Scientist: The target is an antibiotic biosynthesis monooxygenase from Actinomycetes, or possibly one domain of it, and the binder is a minibinder.

Target sequence: MEFVVIAQYRAREGEAERVAEALAEMVAPTRAEQGNLDYQVFRDPKDPSLFVLFERYADADAFDAHRATPHFGAWLAGVVLPALDDRIRLDLVPLGAYQP

Starting binder: MKYPTEEEIKELMKALENGDYEKAEKIIEYFAAKMKDSTEALQKFMHEKFGKSPAFQEFLKAL

In silico complex, binder last:
């Protein structure tokens, strides 16, 4: 069952470009993961401190594997997350897959 | 740009080993502020010092 992650990150004052740089570095290595189906990063054109991530994985285990990668640890955990004022994460499945 | 000291590195490792992730996040924030001049240097530092640490890998599972 596809596992979808939508994340909203708000960079702390003065940190927006560092966050943008680190998120840009996450794209290629995340898309190279066996279980990743998509990874896109967006920035609000009216609020440069606000970023949204759209992520798709083959299943929940593939998302767990993503969090164990060197790029997740070094870029996301090491650079992005400490630079945020706020973060929200939604863990989702496709609506049709929710059936009992 | 100044790198974290060996004592500061040990403080993060201790927080991670104790499962004190609130403290670990604050220390990483402090490292990021210390290394404000180069995002690439910060990323490489975090990978080299902590990337293979089991305590750090356990912390990542909580994120």
């Amino acid at each position: 069952m596809e596992f979808v992650v939508i994340a909203q990150y708000r960079a702390r004052e003065g940190e927006a470009e560092r966050v943008a740089e680190a998120l840009a570095e996450m794209v290629a290595p995340t898309r190279a993961e066996q279980g990743n189906l998509d990874y896109q990063v967006f920035r609000d054109p009216k609020d440069p401190s606000l970023f949204v991530l759209f992520e798709r994985y083959a299943d929940a285990d593939a998302f767990d594997a993503h969090r164990a990668t060197p790029h997740f640890g070094a870029w996301l955990a090491g650079v992005v997350l400490p630079a945020l004022d706020d973060r929200i994460r939604l863990d989702l499945v496709p609506l049709g897959a929710y059936q009992p | 740009m100044k790198y974290p000291t060996e004592e500061e590195i040990k403080e993060l490792m201790k927080a991670l080993e104790n499962g004190d992730y609130e403290k670990a996040e604050k220390i990483i924030e402090y490292f990021a502020a210390k290394m404000k001049d180069s995002t690439e240097a910060l990323q490489k530092f975090m990978h080299e010092k902590f990337g293979k640490s089991p305590a750090f890998q356990e912390f990542l599972k909580a994120l």

Where do they meet?

Colleague: Mainly along the target's helical stretch from F72 to P82, a largely nonpolar surface bordered by R12, R18, R67, R87 and R89. All structures and binding effects here are computed predictions, not laboratory measurements.

Scientist: The starting binder is our parent sequence until something outranks it. Is L63V predicted to enhance binding?

Colleague: No, predicted binding falls. The binder's terminal L63 rests against target F72, A77 and L81, with a backbone hydrogen bond to R89. The valine design has no reliable pose, but a shorter side chain may underfill that patch.

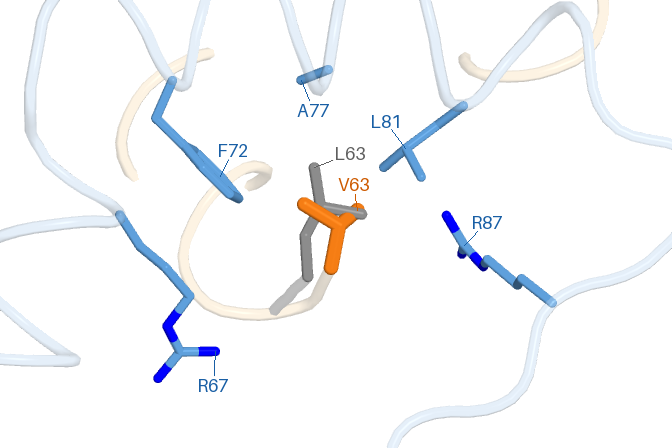
L63V near target F72, A77 and L81, with the old side chain gray, the new orange and target residues blue. The close-ups each come from a single predicted structure, whose polar contacts are dashed; the text follows the consensus of the predictions, so the two can differ.

Scientist: Does T39P weaken the modelled interaction?

Colleague: Yes, the modelled interaction weakens. T39, in binder helix 3, hydrogen-bonds to target R18 and touches E21. Proline's placement is uncertain, but it lacks the hydroxyl and could disturb the helix.

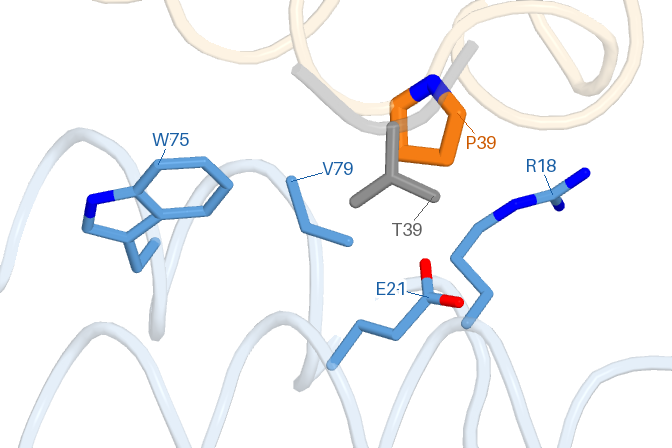
T39P beside target R18 and E21.

Scientist: What verdict would you give L63M?

Colleague: Very unfavourable; predicted binding drops sharply, with no dependable pose. Methionine is nonpolar, like valine, so target F72, A77 and L81 seem to need leucine's shape as well as its hydrophobicity.

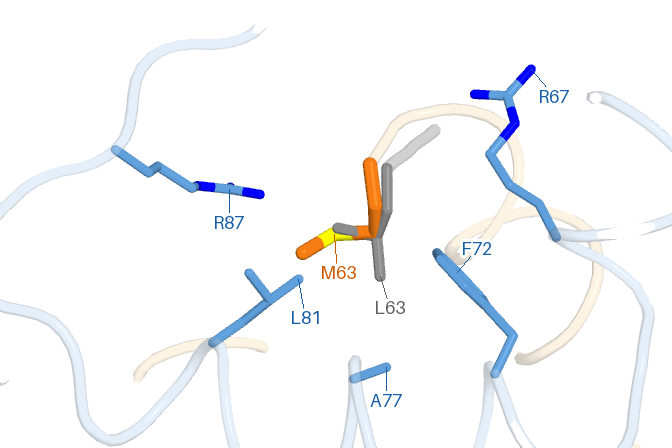
L63M with target F72, A77 and L81.

Scientist: Where does F56T stand relative to the parent sequence?

Colleague: Far behind in predicted binding. F56, in binder helix 4, lies over target G73. Glycine leaves backbone exposed, which a ring probably covers better than a small threonine, though the new contacts are unresolved.

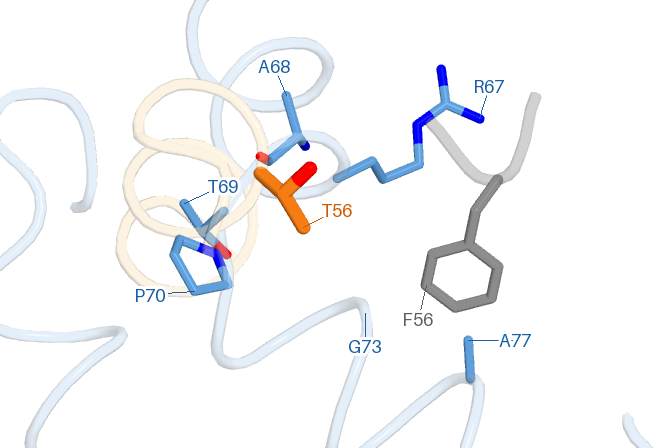
F56T overlaid on the parent pose, near target P70 and G73.

Scientist: Would K36T/L60F be expected to lose grip on the target?

Colleague: Yes, its predicted grip loosens greatly. Binder loop residue K36 only grazes target R18, while L60 in helix 4 sits against target F72 and G73. Phenylalanine might crowd that spot, but the pose is uncertain and either edit could be responsible.

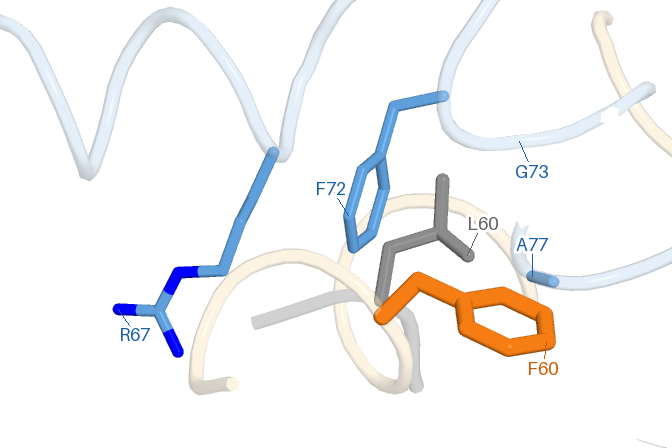
L60F overlaid on the parent pose, near target F72 and G73.

Scientist: If H47V were made, would predicted binding suffer?

Colleague: Yes, it is expected to suffer. Binder H47 only brushes target P70 and A74, and valine cannot be placed reliably, so contacts explain little. Valine's low helix propensity may unsettle helix 3.

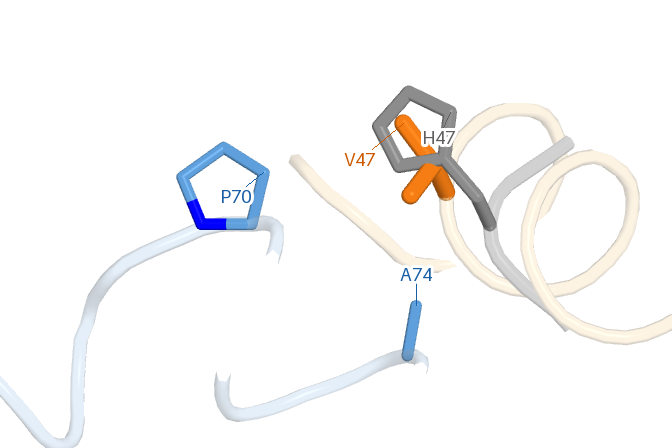
H47V beside target P70 and A74.

Scientist: Does Q43A enhance computed binding?

Colleague: Yes, computed binding rises greatly, and this becomes the parent sequence. In binder helix 3, alanine keeps glutamine's contacts with target A74 and W75, and binder T39 now reaches W75 too. The smaller side chain probably lets the helix settle closer.

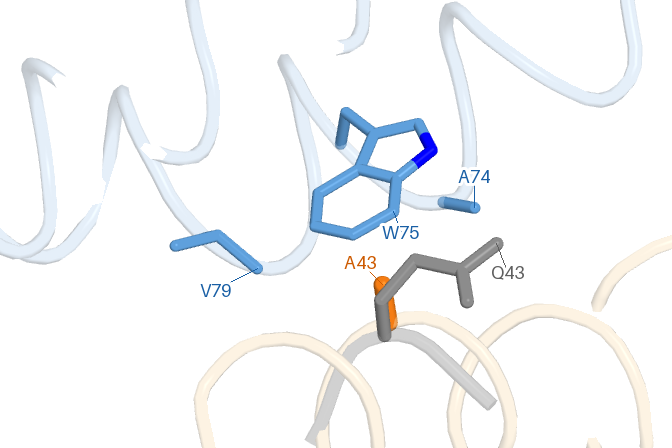
Q43A with target A74, W75 and V79.

Scientist: Does D37W/T39Q weaken the predicted interaction?

Colleague: Yes, it is predicted to be much weaker. Binder loop residue D37 hardly meets target R18, but T39 now hydrogen-bonds to target R18 and E21 and nestles against W75 and V79. Glutamine may fit poorly there, although without a trustworthy pose or separate edits, tryptophan could also be responsible.

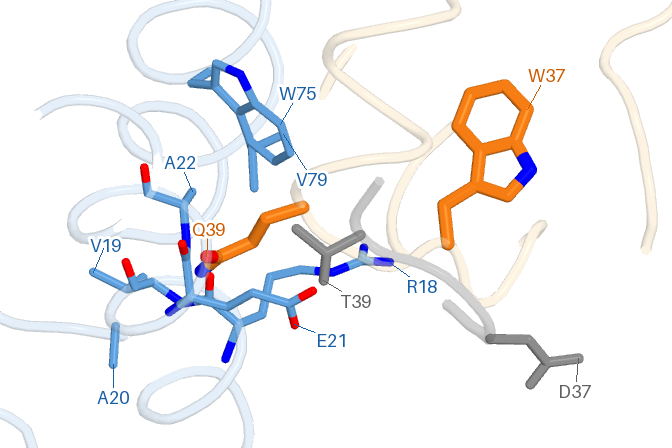
D37W/T39Q overlaid on the parent pose, near target R18, E21 and W75.

Scientist: What is your verdict on A43F?

Colleague: Strongly unfavourable; modelled binding goes down, and no clear pose emerges. Binder A43 sits against target A74 and W75, apparently with too little room for a ring, consistent with alanine outranking glutamine.

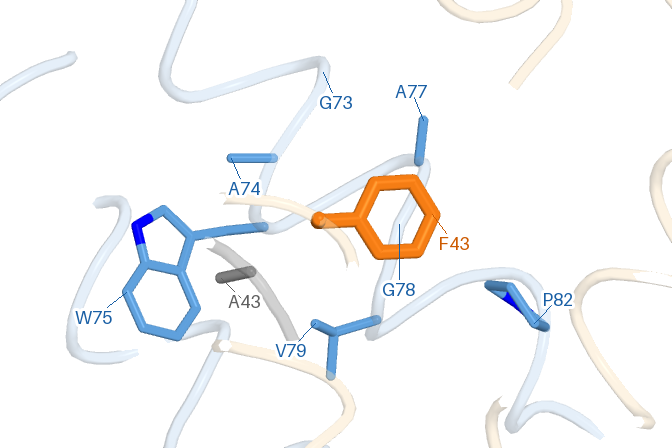
A43F overlaid on the parent pose, near target A74 and W75.

Scientist: How does F56Q compare with the parent sequence?

Colleague: It falls far behind in predicted binding. Glutamine's contacts are uncertain, but like threonine it replaces the ring over target G73 with a polar group, suggesting that this surface prefers broad nonpolar cover.

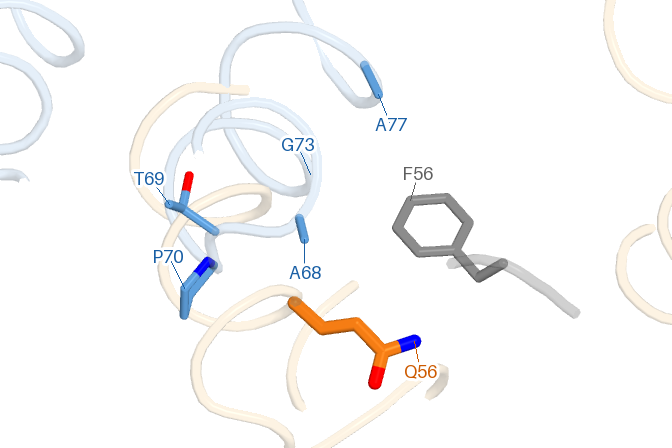
F56Q overlaid on the parent pose, near target P70 and G73.

Scientist: Would A32W loosen the modelled grip?

Colleague: Yes, the modelled grip loosens markedly. A32, in binder helix 2, makes a backbone hydrogen bond to target R18. Tryptophan could make it too, so bulk is the likelier problem, though no reliable pose confirms that.

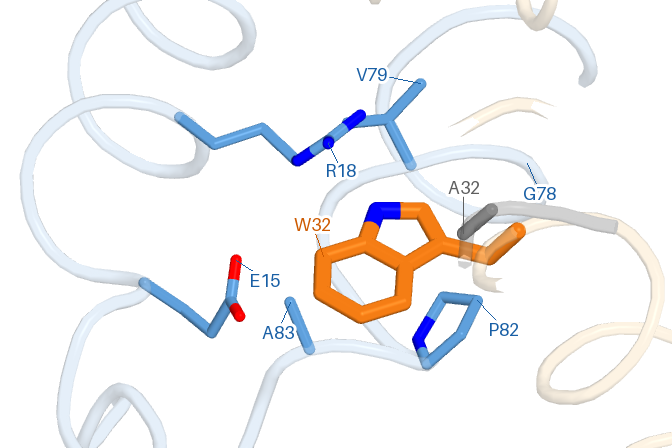
A32W with target R18, V79 and P82.

Scientist: Would predicted binding suffer with E29A/T39I?

Colleague: Yes, it is expected to suffer badly. Binder position 29 trades its salt bridge with target R12 for contact with P82. I39 keeps threonine's packing and adds target A22, but loses the hydrogen bonds to R18 and E21. Binder M35 also loses its backbone bond to target R18. Extra packing apparently cannot replace these polar links, though neither edit is tested alone.

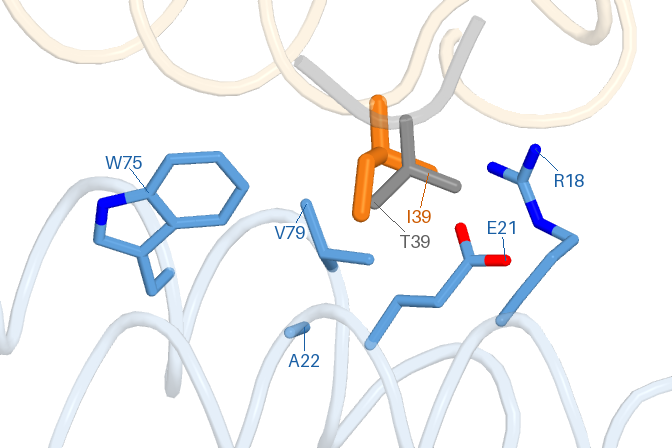
T39I among target R18, E21, A22, W75 and V79.

Scientist: Is M46I predicted to enhance binding?

Colleague: Yes, predicted binding improves, so M46I joins Q43A in the parent sequence. Both side chains reach from binder helix 3 to target G78, so the contacts don't explain the gain. Perhaps the less flexible isoleucine covers that glycine at a lower entropic cost.

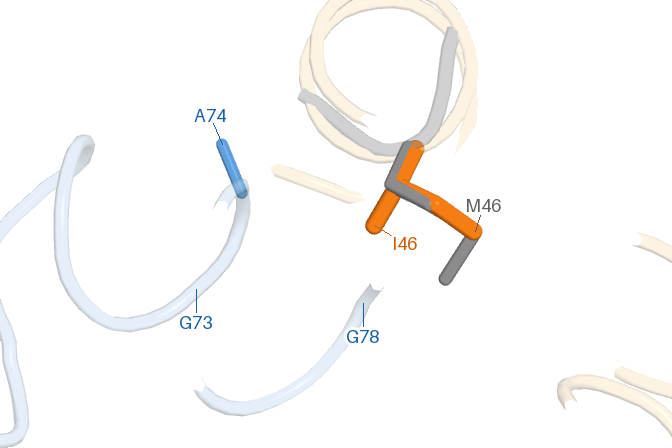
M46I near target G73, A74 and G78.

Scientist: Does A43G/K61V weaken the computed interaction?

Colleague: Yes, the computed interaction weakens severely, leaving the pose uncertain. Glycine removes the binder's methyl group against target A74 and W75, while valine replaces a residue whose backbone bonds to target R67. Either might also destabilize its helix.

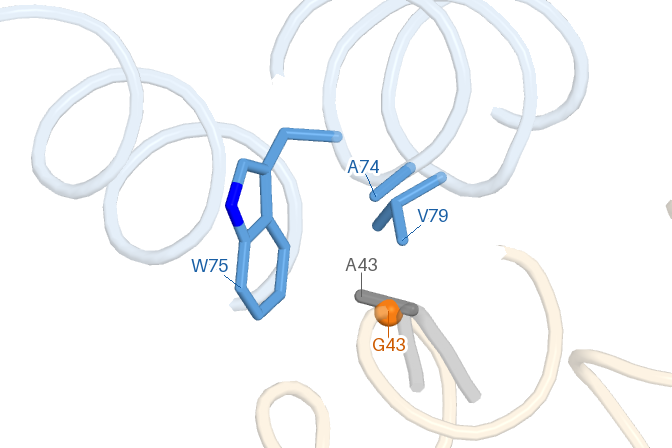
A43G with target A74, W75 and V79.

Scientist: How would you judge L63E?

Colleague: Very unfavourable; predicted binding plunges. Glutamate has no dependable placement, but putting a charge where leucine meets target F72, A77 and L81 would probably be costly.

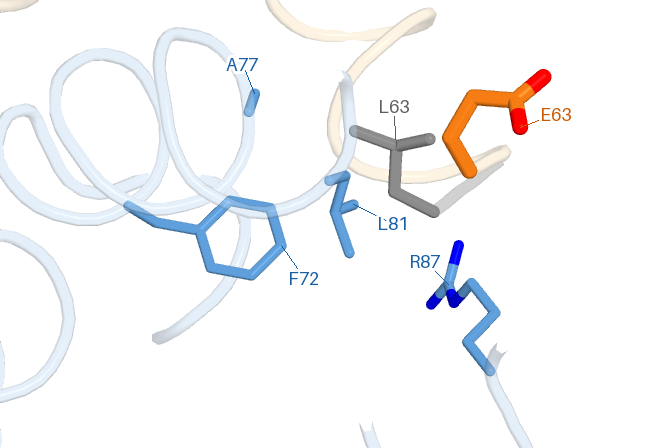
L63E overlaid on the parent pose, near target F72, A77 and L81.

Scientist: Where does E40K/A62T stand against the parent sequence?

Colleague: Ahead in predicted binding, and both edits are carried forward. Binder position 40 still leans on target W75, and position 62 still just skims target R67. Lysine may suit the nearby acidic target residues E21 and E25, but the contacts show no cause, and neither edit can take sole credit.

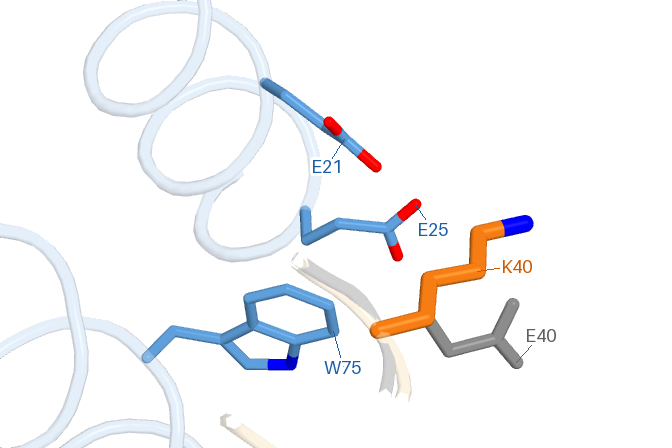
E40K near target E21, E25 and W75.

Scientist: Would L42I be expected to lose grip?

Colleague: Yes, its predicted grip is much looser. Both isomers touch target V79, but binder A32 and M35 lose their backbone bonds to target R18, and binder H47 leaves target P70. Meanwhile binder E25 gains a salt bridge to target R87, binder D37 a backbone bond to target R18, and binder T39 contact with target A22. Branching nearer the backbone may shift helix 3 into a poorer fit.

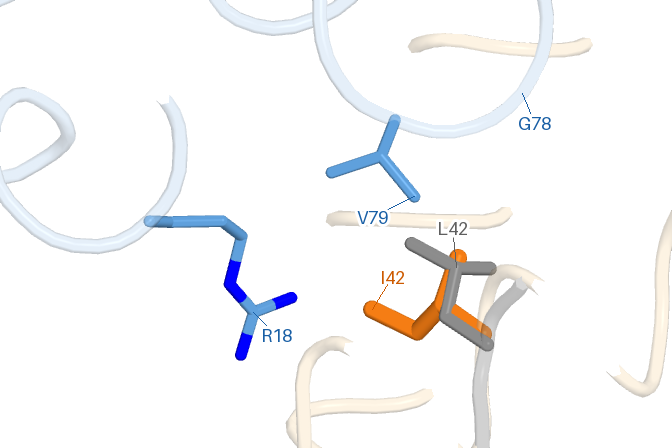
L42I with target R18, G78 and V79.

Scientist: If E29Y/T39Y were made, would modelled binding suffer?

Colleague: Yes, modelled binding suffers greatly. Binder Y29 gives up the salt bridge to target R12, instead touching L81 and P82 and hydrogen-bonding to L81's backbone. Binder Y39 keeps threonine's packing and its bond to target E21, but not the one to R18. Binder A32, L42 and I46 gain packing, yet I28 leaves target G78 and P82, and A32 loses its bond to target R18. The rings may displace binder helix 2, though their separate effects are unknown.

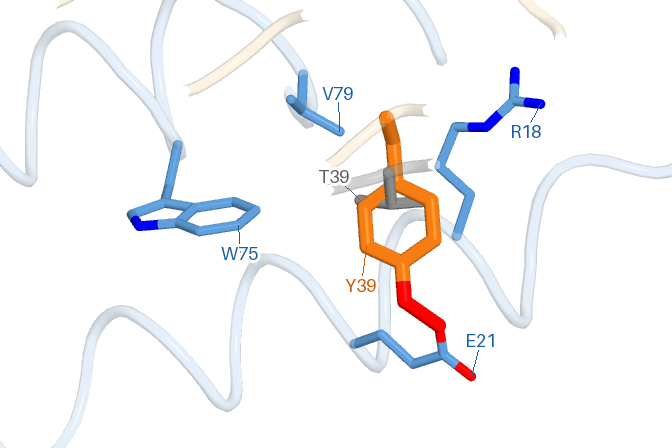
T39Y among target R18, E21, W75 and V79.

Scientist: Which design ranks best overall?

Colleague: E40K/Q43A/M46I/A62T, which has a confidently modelled interface and far better predicted binding than the start.

Final binder: MKYPTEEEIKELMKALENGDYEKAEKIIEYFAAKMKDSTKALAKFIHEKFGKSPAFQEFLKTL

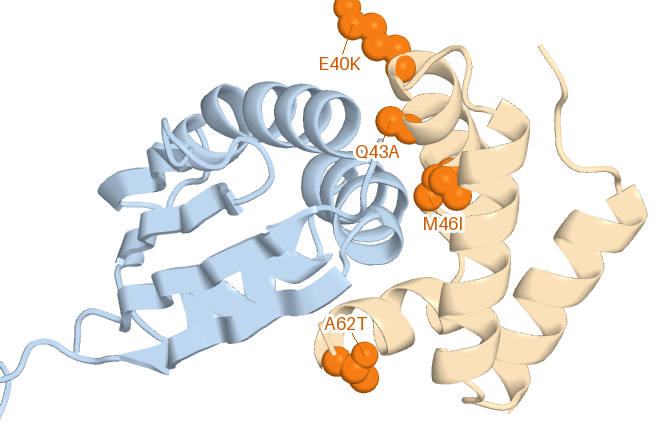
The final complex, with the target pale blue, the binder pale orange and side chains that differ from the start as orange spheres.

Scientist: So what does this target want from a binder?

Colleague: The predictions favour closely fitted nonpolar side chains. On the binder, that means small A43 against target A74 and W75, leucine at 42 on target V79, isoleucines at 28 and 46 over target G78, F56 and L60 over target G73, and leucine at 63 against target F72, A77 and L81.

Around that core, they favour keeping the polar links: binder T39 to target R18 and E21, binder E29 to target R12, and backbone bonds to target R18, R67 and R89. Binder K40 and T62 are supported only as a pair.

They disfavour bulky rings at binder positions 32 and 43, polar replacements at 56, charge at 63, proline at 39 and valine at 47. Even conservative swaps at 42 and 63 lower predicted binding, so shape appears to matter as much as hydrophobicity.